# Designing a nanobody against arsenate reductase

The target is arsenate reductase from a Rhodospirillaceae bacterium.

Target sequence: MIYMYGLKNCDSCRKAIKWLSTESIPLMFHDFSTQGLDPKKLDGWLIKTDWNVLLNRRSMTWRKIQDLKKQDLNKARARDLMLAHFNLIKRPVFEIQKKVLIGATLDIFNMIEKLNRR

Starting nanobody, numbered sequentially along the chain: QVQLVESGGGLVQPGGSLRLSCAASGFTLNNAFVNWYRQVPGQGLEWVTSINPFGGKMYADSVKGRFTVSRDNPKSTVSLQMNSLKPEDTGVYYCMAWTVEDIDNDHWGQGTQVTVSS

Predicted complex (target, then binder):
Amino acid sequence: MIYMYGLKNCDSCRKAIKWLSTESIPLMFHDFSTQGLDPKKLDGWLIKTDWNVLLNRRSMTWRKIQDLKKQDLNKARARDLMLAHFNLIKRPVFEIQKKVLIGATLDIFNMIEKLNRR
Amino acid sequence: QVQLVESGGGLVQPGGSLRLSCAASGFTLNNAFVNWYRQVPGQGLEWVTSINPFGGKMYADSVKGRFTVSRDNPKSTVSLQMNSLKPEDTGVYYCMAWTVEDIDNDHWGQGTQVTVSS
Repeated sequence: MIYMYGLKNCDSCRKAIKWLSTESIPLMFHDFSTQGLDPKKLDGWLIKTDWNVLLNRRSMTWRKIQDLKKQDLNKARARDLMLAHFNLIKRPVFEIQKKVLIGATLDIFNMIEKLNRR
Repeated sequence: QVQLVESGGGLVQPGGSLRLSCAASGFTLNNAFVNWYRQVPGQGLEWVTSINPFGGKMYADSVKGRFTVSRDNPKSTVSLQMNSLKPEDTGVYYCMAWTVEDIDNDHWGQGTQVTVSS
């Protein structure tokens, strides 16, 4: 079972959902906007990946945050920002076989396909 | 005409049980992702549980161990068994279904009232 976290109305998440369906790969989907963000889940991702990799600096939400709040970021401050604003989390986030993969790129899809075959 | 209809709500004492049903007409739930939400008075819509087409399930922390979601694909229904009910479980319960083939359209039921009171 592959767990996917994101937003159903996000283009990257839609691309991933459609690709997984085409490949007949079973999916459990969690939408942050309607189902919430569990702090324990985010903390688990932050153990398995760097907070710099997970933080979405390209979002409009990021641009609206005051510069003072963005200075001298660390893991703890980035975590607090992502809990307050789930749009600051890069998406989709995949959980497969205890691994965390981020994004809807060809490299990520190829890795998912290899892991699912095992 | 596509419709979802919830049933099985009612008045129950604390500690009691109810079994909700979500039935589809005009389409099948066999390939659907189905979510249960509840509207608690004075609060927003709260996610309760999800079930995917393959029988994968997720639960909100507030209902884990007390609620069980299940699907019956031949009957095109999804059920929510609610045990050890508490007053805070009071609300209008909605099922929502979507499919990859029609990803832009969330199908909502009309809701069924659950009241947990002495």

Every structure and outcome here comes from prediction, and none from measurement.

## Step 1: Asn52Ile/Lys57Gly/Asp106Ser

In the nanobody's CDR2, Asn52 hydrogen-bonds to the backbone of target Leu27 and lies against Met28, which Lys57 only grazes. Asp106, in CDR3, forms a salt bridge with target Lys8. The triple mutant ranks far lower than the starting design, which remains the current lead. No reliable binding pose emerges. Removing both a hydrogen-bonding amide and a charge may be costly, but the effects cannot be separated.

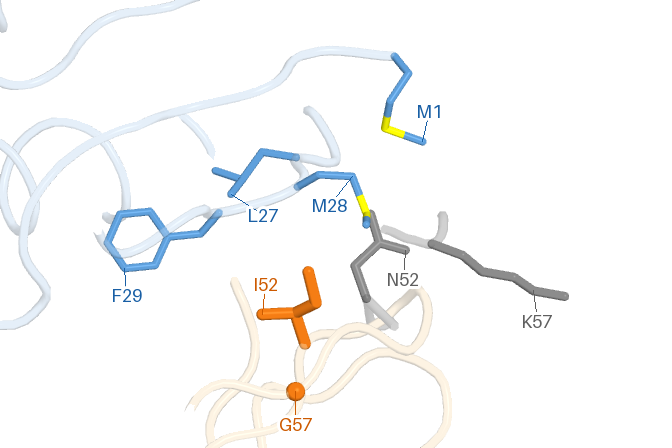
Asn52Ile/Lys57Gly near target Met1, Leu27, Met28 and Phe29, with old side chains gray, new ones orange and target residues blue. Dashes in these pictures mark polar contacts in a single prediction; the text goes by what most predictions agree on, which may be fewer bonds.

## Step 2: Asn52Ile/Val100Pro

Asn52 again gives way to isoleucine, and proline replaces CDR3 Val100, which rests on Ile17, Lys18 and Ser21 of a target helix. The calculation strongly disfavors the pair and cannot place the nanobody with confidence. Proline may distort CDR3, although the missing Asn52 hydrogen bond could also be responsible.

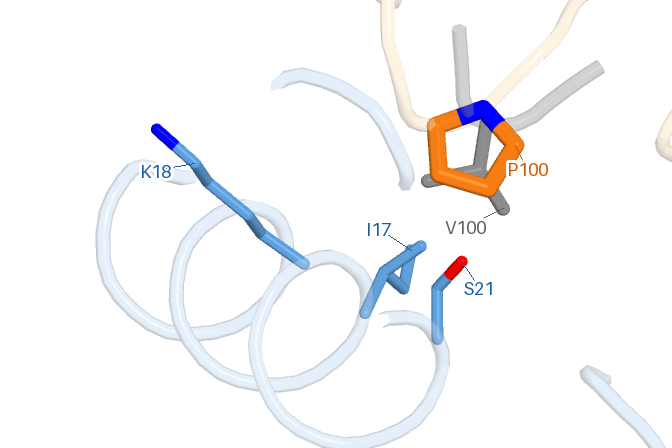
Val100Pro beside target Ile17, Lys18 and Ser21.

## Step 3: Val100Met

Here only Val100, on that same helix, changes. The mutant ranks far worse, and its position on the target is uncertain. Methionine is also hydrophobic but is longer and more flexible, which suggests that this site needs valine's compact shape.

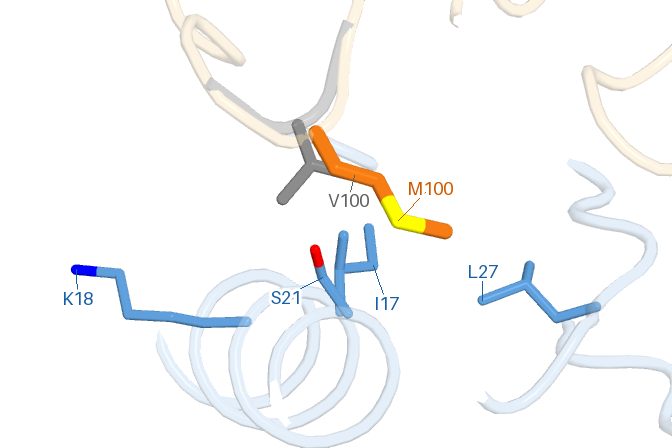
Val100Met with target Ile17, Lys18, Ser21 and Leu27.

## Step 4: Phe54Gly

The ring of CDR2 Phe54 lies against Pro26 in a target loop. With glycine in its place, the design ranks lower and has no dependable pose. Aromatic rings pair well with proline, and glycine probably forfeits that packing while loosening CDR2.

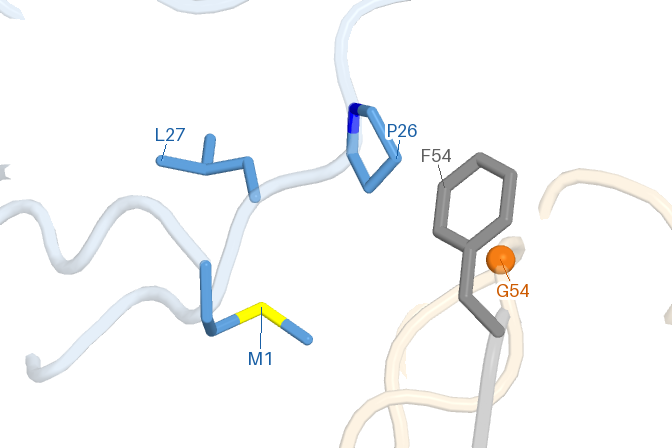
Phe54Gly near target Met1, Pro26 and Leu27.

## Step 5: Lys57Phe/Trp98Tyr

Nanobody Lys57 is marginal to target Met28, whereas CDR3 Trp98 nestles against target Lys8, Ile17 and Phe29. Changing both ranks the design much lower, with the complex left unresolved. Tyrosine may cover this patch less well than the larger indole, though Phe57 could contribute to the loss.

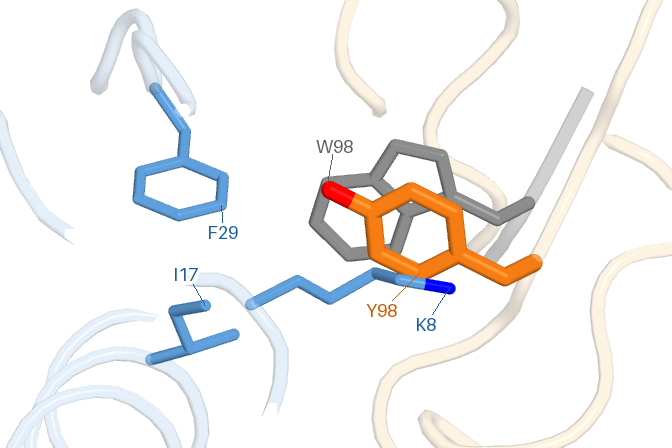
Trp98Tyr among target Lys8, Ile17 and Phe29.

## Step 6: Phe54Tyr/Trp98Phe/Val100Asn

These mutations alter three hydrophobic contacts: Phe54 on target Pro26, Trp98 on the patch around target Phe29, and Val100 on the helix bearing Ile17. The combination is heavily disfavored by the calculation. No trustworthy pose is available, but a smaller ring at 98 and a polar amide at 100 could both erode CDR3's nonpolar packing.

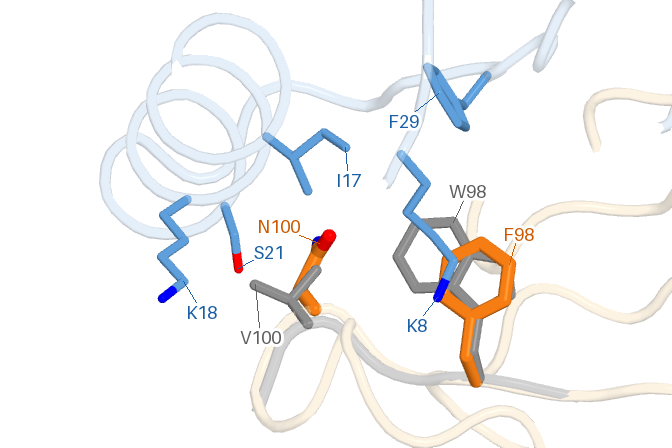
Val100Asn/Trp98Phe, overlaid on the earlier design's pose, with target Lys8, Ile17, Lys18, Ser21 and Phe29.

## Step 7: Asn52Tyr/Met58Tyr

Tyrosines replace Asn52, the partner of the target's Leu27 backbone, and CDR2 Met58, which spans the strand residues Tyr3, Met28 and His30 of the target. This variant ranks far worse and fails to dock convincingly. Two bulky rings may crowd the space between CDR2 and the strands.

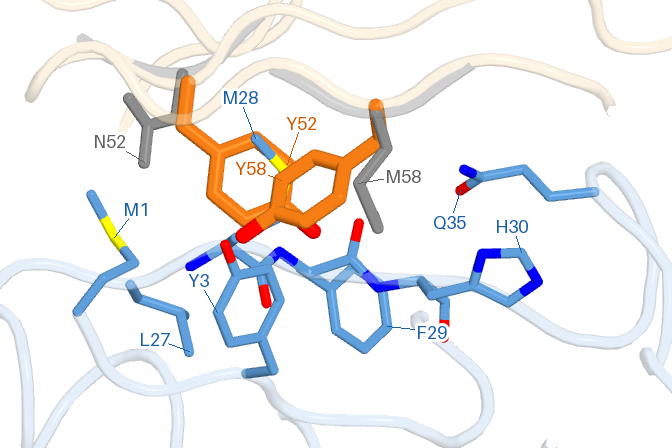
Met58Tyr/Asn52Tyr, superimposed on the earlier design's pose, with target Met1, Tyr3, Leu27, Met28, Phe29, His30 and Gln35.

## Step 8: Gly56Ser

Gly56 of CDR2 makes only glancing contact with target Met1 and Met28. Serine here ranks higher, and the mutant becomes the current lead. The new side chain settles against Met1, so the gain may come from filling a little empty space or from making the loop less flexible.

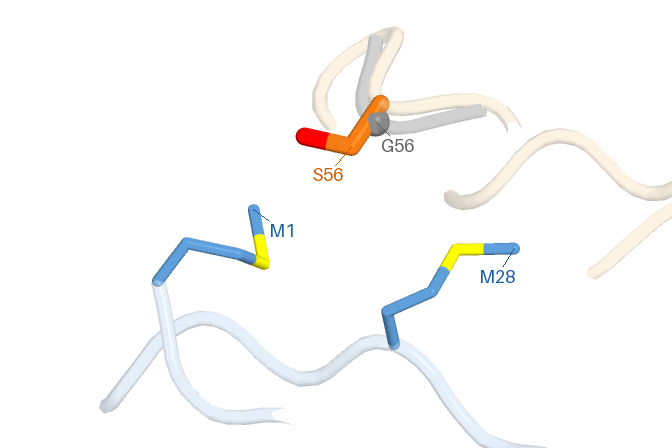
Gly56Ser beside target Met1 and Met28.

## Step 9: Pro53Leu

CDR2 Pro53 has no persistent contact with the target. The leucine mutant ranks far below the current lead, and no credible pose is found. Lost contacts cannot explain this result; proline may instead help shape the loop as it stands, with Asn52 and Ser56 nearby.

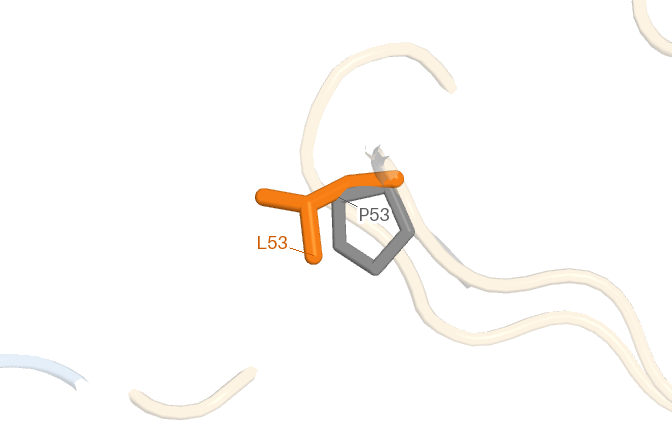
Pro53Leu, with no target residue close enough to be drawn.

## Step 10: Ser50Leu/Asp106Leu

Leucines replace CDR2 Ser50, which hydrogen-bonds to target Gln35, and Asp106, the partner of target Lys8. The calculation strongly disfavors this design and leaves its placement in doubt. Leucine's side chain can make neither polar interaction, and either loss could matter.

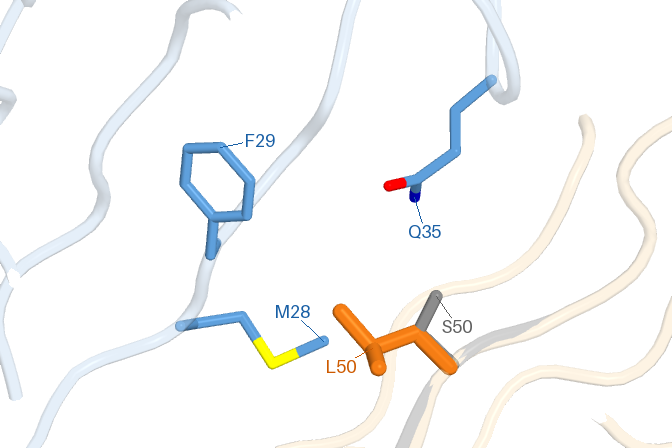
Ser50Leu, overlaid on the earlier design's pose, with target Met28, Phe29 and Gln35.

## Step 11: Met58Glu/Asp106Asn

Nanobody Met58 lies across target Tyr3, Met28 and His30, while Asp106 holds its salt bridge to target Lys8. The double mutant ranks better and takes over as the current lead. Glu58 both contacts His30 and hydrogen-bonds to it, and Asn106 keeps hold of Lys8 through a hydrogen bond. The directional bond to histidine may be more useful than methionine's nonpolar contact, though neither mutation is tested alone. Position 106 evidently can do without a charge in this setting.

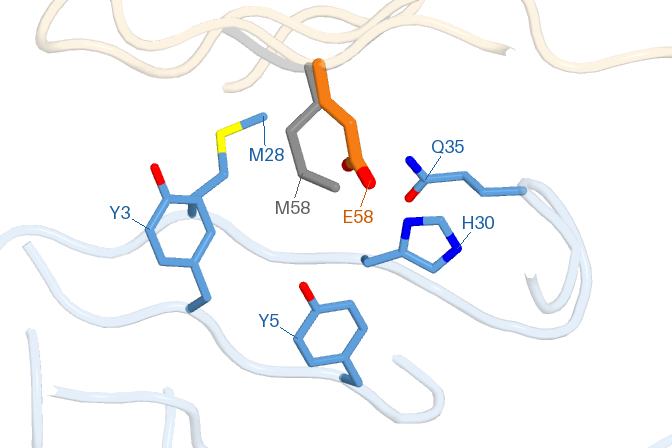
Met58Glu with target Tyr3, Tyr5, Met28, His30 and Gln35.

## Step 12: Asn52Gly/Pro53Leu

Glycine removes the Asn52 side chain that reaches target Leu27 and Met28, and leucine replaces the noncontacting Pro53. The pair ranks lower, so the current lead stands.

Gly52 only skims the strand, but Leu53 contacts target Ser21 and Leu27 and forms a hydrogen bond between its own backbone and that of Leu27. Unlike proline, leucine has a backbone NH to offer. Nanobody Phe33 gains contact with target Met28 and Phe29, and Ser50 with Met28, while framework Asp61 loses a salt bridge to target Lys40. The losses appear to outweigh the gains, perhaps partly because the loop is now more flexible.

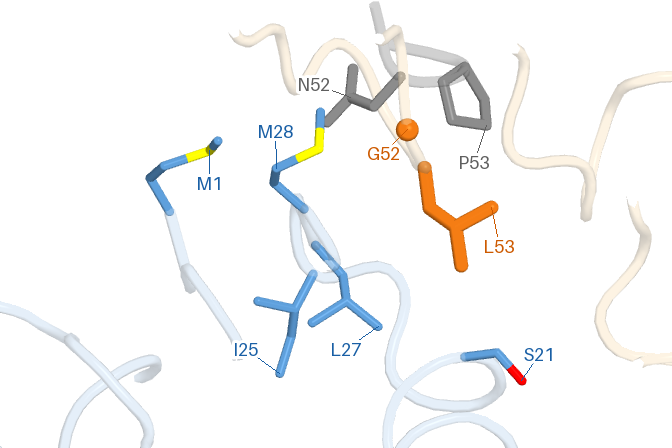
Asn52Gly/Pro53Leu near target Met1, Ser21, Ile25, Leu27 and Met28.

## Step 13: Lys57Ala/Glu58Asn

In the current lead, Lys57 brushes target Met28 and Glu58 hydrogen-bonds to target His30. Shortening both side chains is disfavored by the calculation. Ala57 remains peripheral, and Asn58 loses His30, making only faint contact with Met28. Asparagine is probably too short to stand in for glutamate, although an effect of Ala57 cannot be excluded.

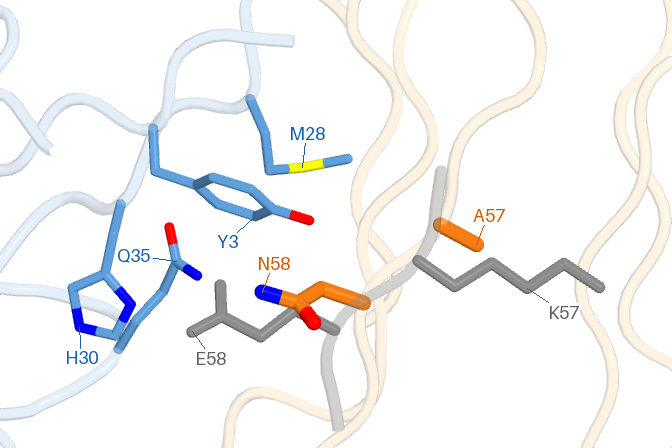
Glu58Asn/Lys57Ala with target Tyr3, Met28, His30 and Gln35.

## Step 14: Asn52Gly/Pro53Leu/Ser56Pro

The two mutations of step 12 return, replacing the strand-binding Asn52 and its neighbor Pro53. They are joined by proline in place of Ser56, which in this comparison only lightly touches target Met1 and Met28. The triple mutant ranks higher and is carried forward as the current lead.

Pro56 fits against target Met1, Tyr3, Pro26, Leu27 and Met28. Gly52 again makes little contact, the backbone bond between Leu53 and target Leu27 reappears, and Phe33 and Ser50 make the same added strand contacts. Since only Ser56Pro distinguishes this design from step 12, it accounts for the reversal in this background. Its ring probably fills a largely nonpolar site while restoring rigidity to CDR2.

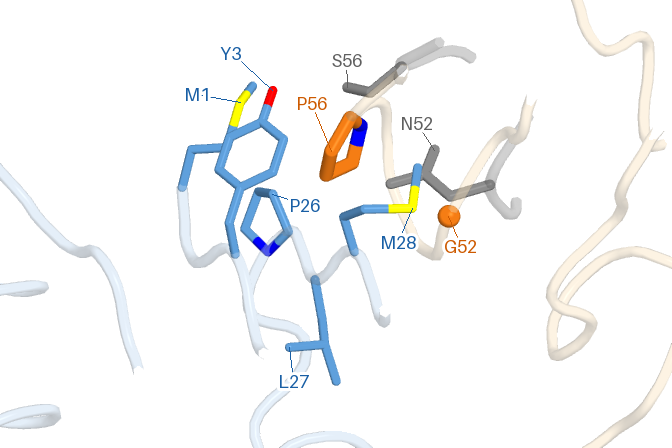
Ser56Pro/Asn52Gly against target Met1, Tyr3, Pro26, Leu27 and Met28.

## Step 15: Asn35Pro/Phe54Ile/Val100Ile

CDR1 Asn35 sits at the fringe of target Gln35, Phe54 now rests on target Ser24 and Pro26, and Val100 meets target Ile17, Lys18 and Ser21. Mutating all three ranks the design far worse.

Pro35 makes no lasting contact, Ile54 shifts to Ile25 and Pro26, and Ile100 retains only Ser21. New contacts from nanobody Leu53 to target Leu27, and Ile103 to target Lys18, do not compensate. Isoleucine may fit the helix poorly, and proline may disturb the nanobody's fold, but the causes are entangled.

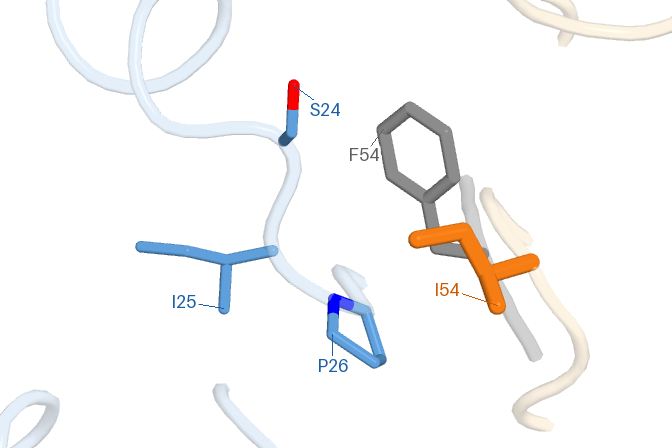
Phe54Ile beside target Ser24, Ile25 and Pro26.

## Step 16: Ile51Leu/Phe54Lys

CDR2 Ile51 scarcely reaches target Met28, while Phe54 covers target Ser24 and Pro26. The variant ranks much lower and yields no well-defined complex. A flexible, charged lysine is likely a poor substitute for a flat ring against proline, and Leu51 may also alter the base of the loop.

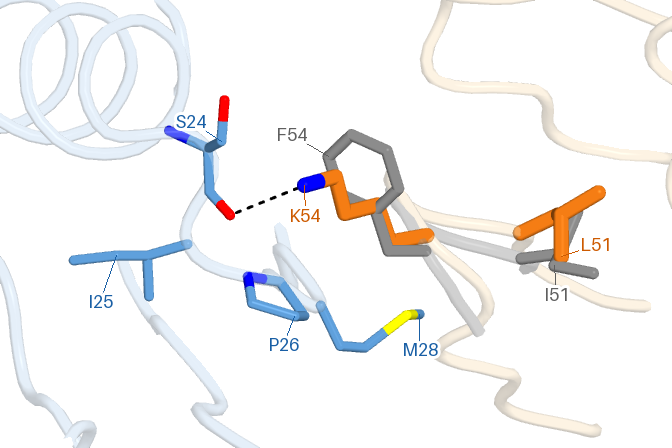
Phe54Lys/Ile51Leu with target Ser24, Ile25, Pro26 and Met28.

## Step 17: Phe33Asn/Phe54Tyr

CDR1 Phe33 lies along target Leu27, Met28 and Phe29, and Phe54 sits on Ser24 and Pro26 of the adjoining target loop. The calculation strongly disfavors this pair, leaving the current lead in place.

Tyr54 keeps its packing and adds a hydrogen bond to Ser24, and Leu53 gains contact with Leu27. Asn33, however, only grazes Met28 and Phe29. Nanobody Ser50 also loses its bond to target Gln35, and Val100 its contact with target Ile17. Removal of the Phe33 ring is the likelier cause, though it is not isolated.

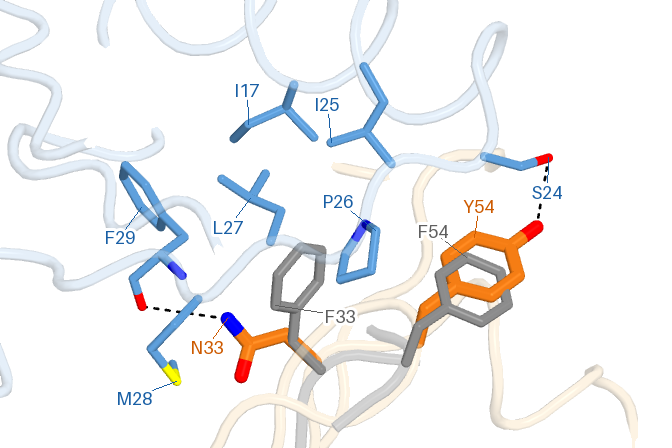
Phe54Tyr/Phe33Asn with target Ile17, Ser24, Ile25, Pro26, Leu27, Met28 and Phe29.

## The final design

The design from step 14 is the best overall. It ranks far higher than the start and has a confidently predicted interface. It carries Asn52Gly/Pro53Leu/Gly56Pro/Met58Glu/Asp106Asn, with position 56 having passed through serine.

Final sequence: QVQLVESGGGLVQPGGSLRLSCAASGFTLNNAFVNWYRQVPGQGLEWVTSIGLFGPKEYADSVKGRFTVSRDNPKSTVSLQMNSLKPEDTGVYYCMAWTVEDIDNNHWGQGTQVTVSS

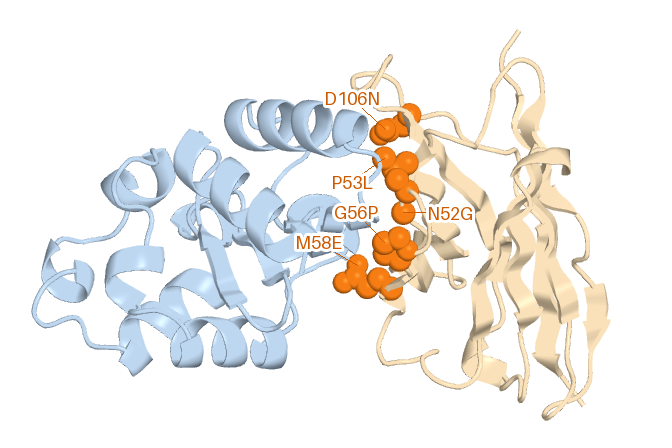
The final complex, with the target pale blue, the nanobody pale orange and side chains that differ from the start shown as orange spheres.

## What this target wants from a binder

The predictions favor close, largely nonpolar packing along the target's Pro26 to Phe29 segment, supplied by aromatic rings at nanobody positions 33 and 54 and a proline at 56. Gly52 and Leu53 accompany a backbone hydrogen bond to target Leu27, but are favored only together with Pro56. On the CDR3 side, the calculations favor keeping the broad Trp98 ring against target Lys8, Ile17 and Phe29, and the compact Val100 against the helix.

Polar partners surround this core. In the final model, Glu58 reaches target His30 and Gln35, Ser50 bonds to Gln35, and Asn106 bonds to Lys8. Other contacts are never varied, so their importance is untested: Tyr37 with target Thr34, Trp47 with Gln35, Ile103 with Lys8, Arg14 and Ile17, and the Asp104 salt bridge to Arg14.

The clearest changes to avoid are methionine at 100, glycine at 54 and Pro53Leu on its own. On the weaker evidence of combined mutations, the predictions also disfavor smaller rings at 98, other replacements for Val100, loss of the ring at 33, bulky residues at 50 or 52, and a shorter side chain in place of Glu58.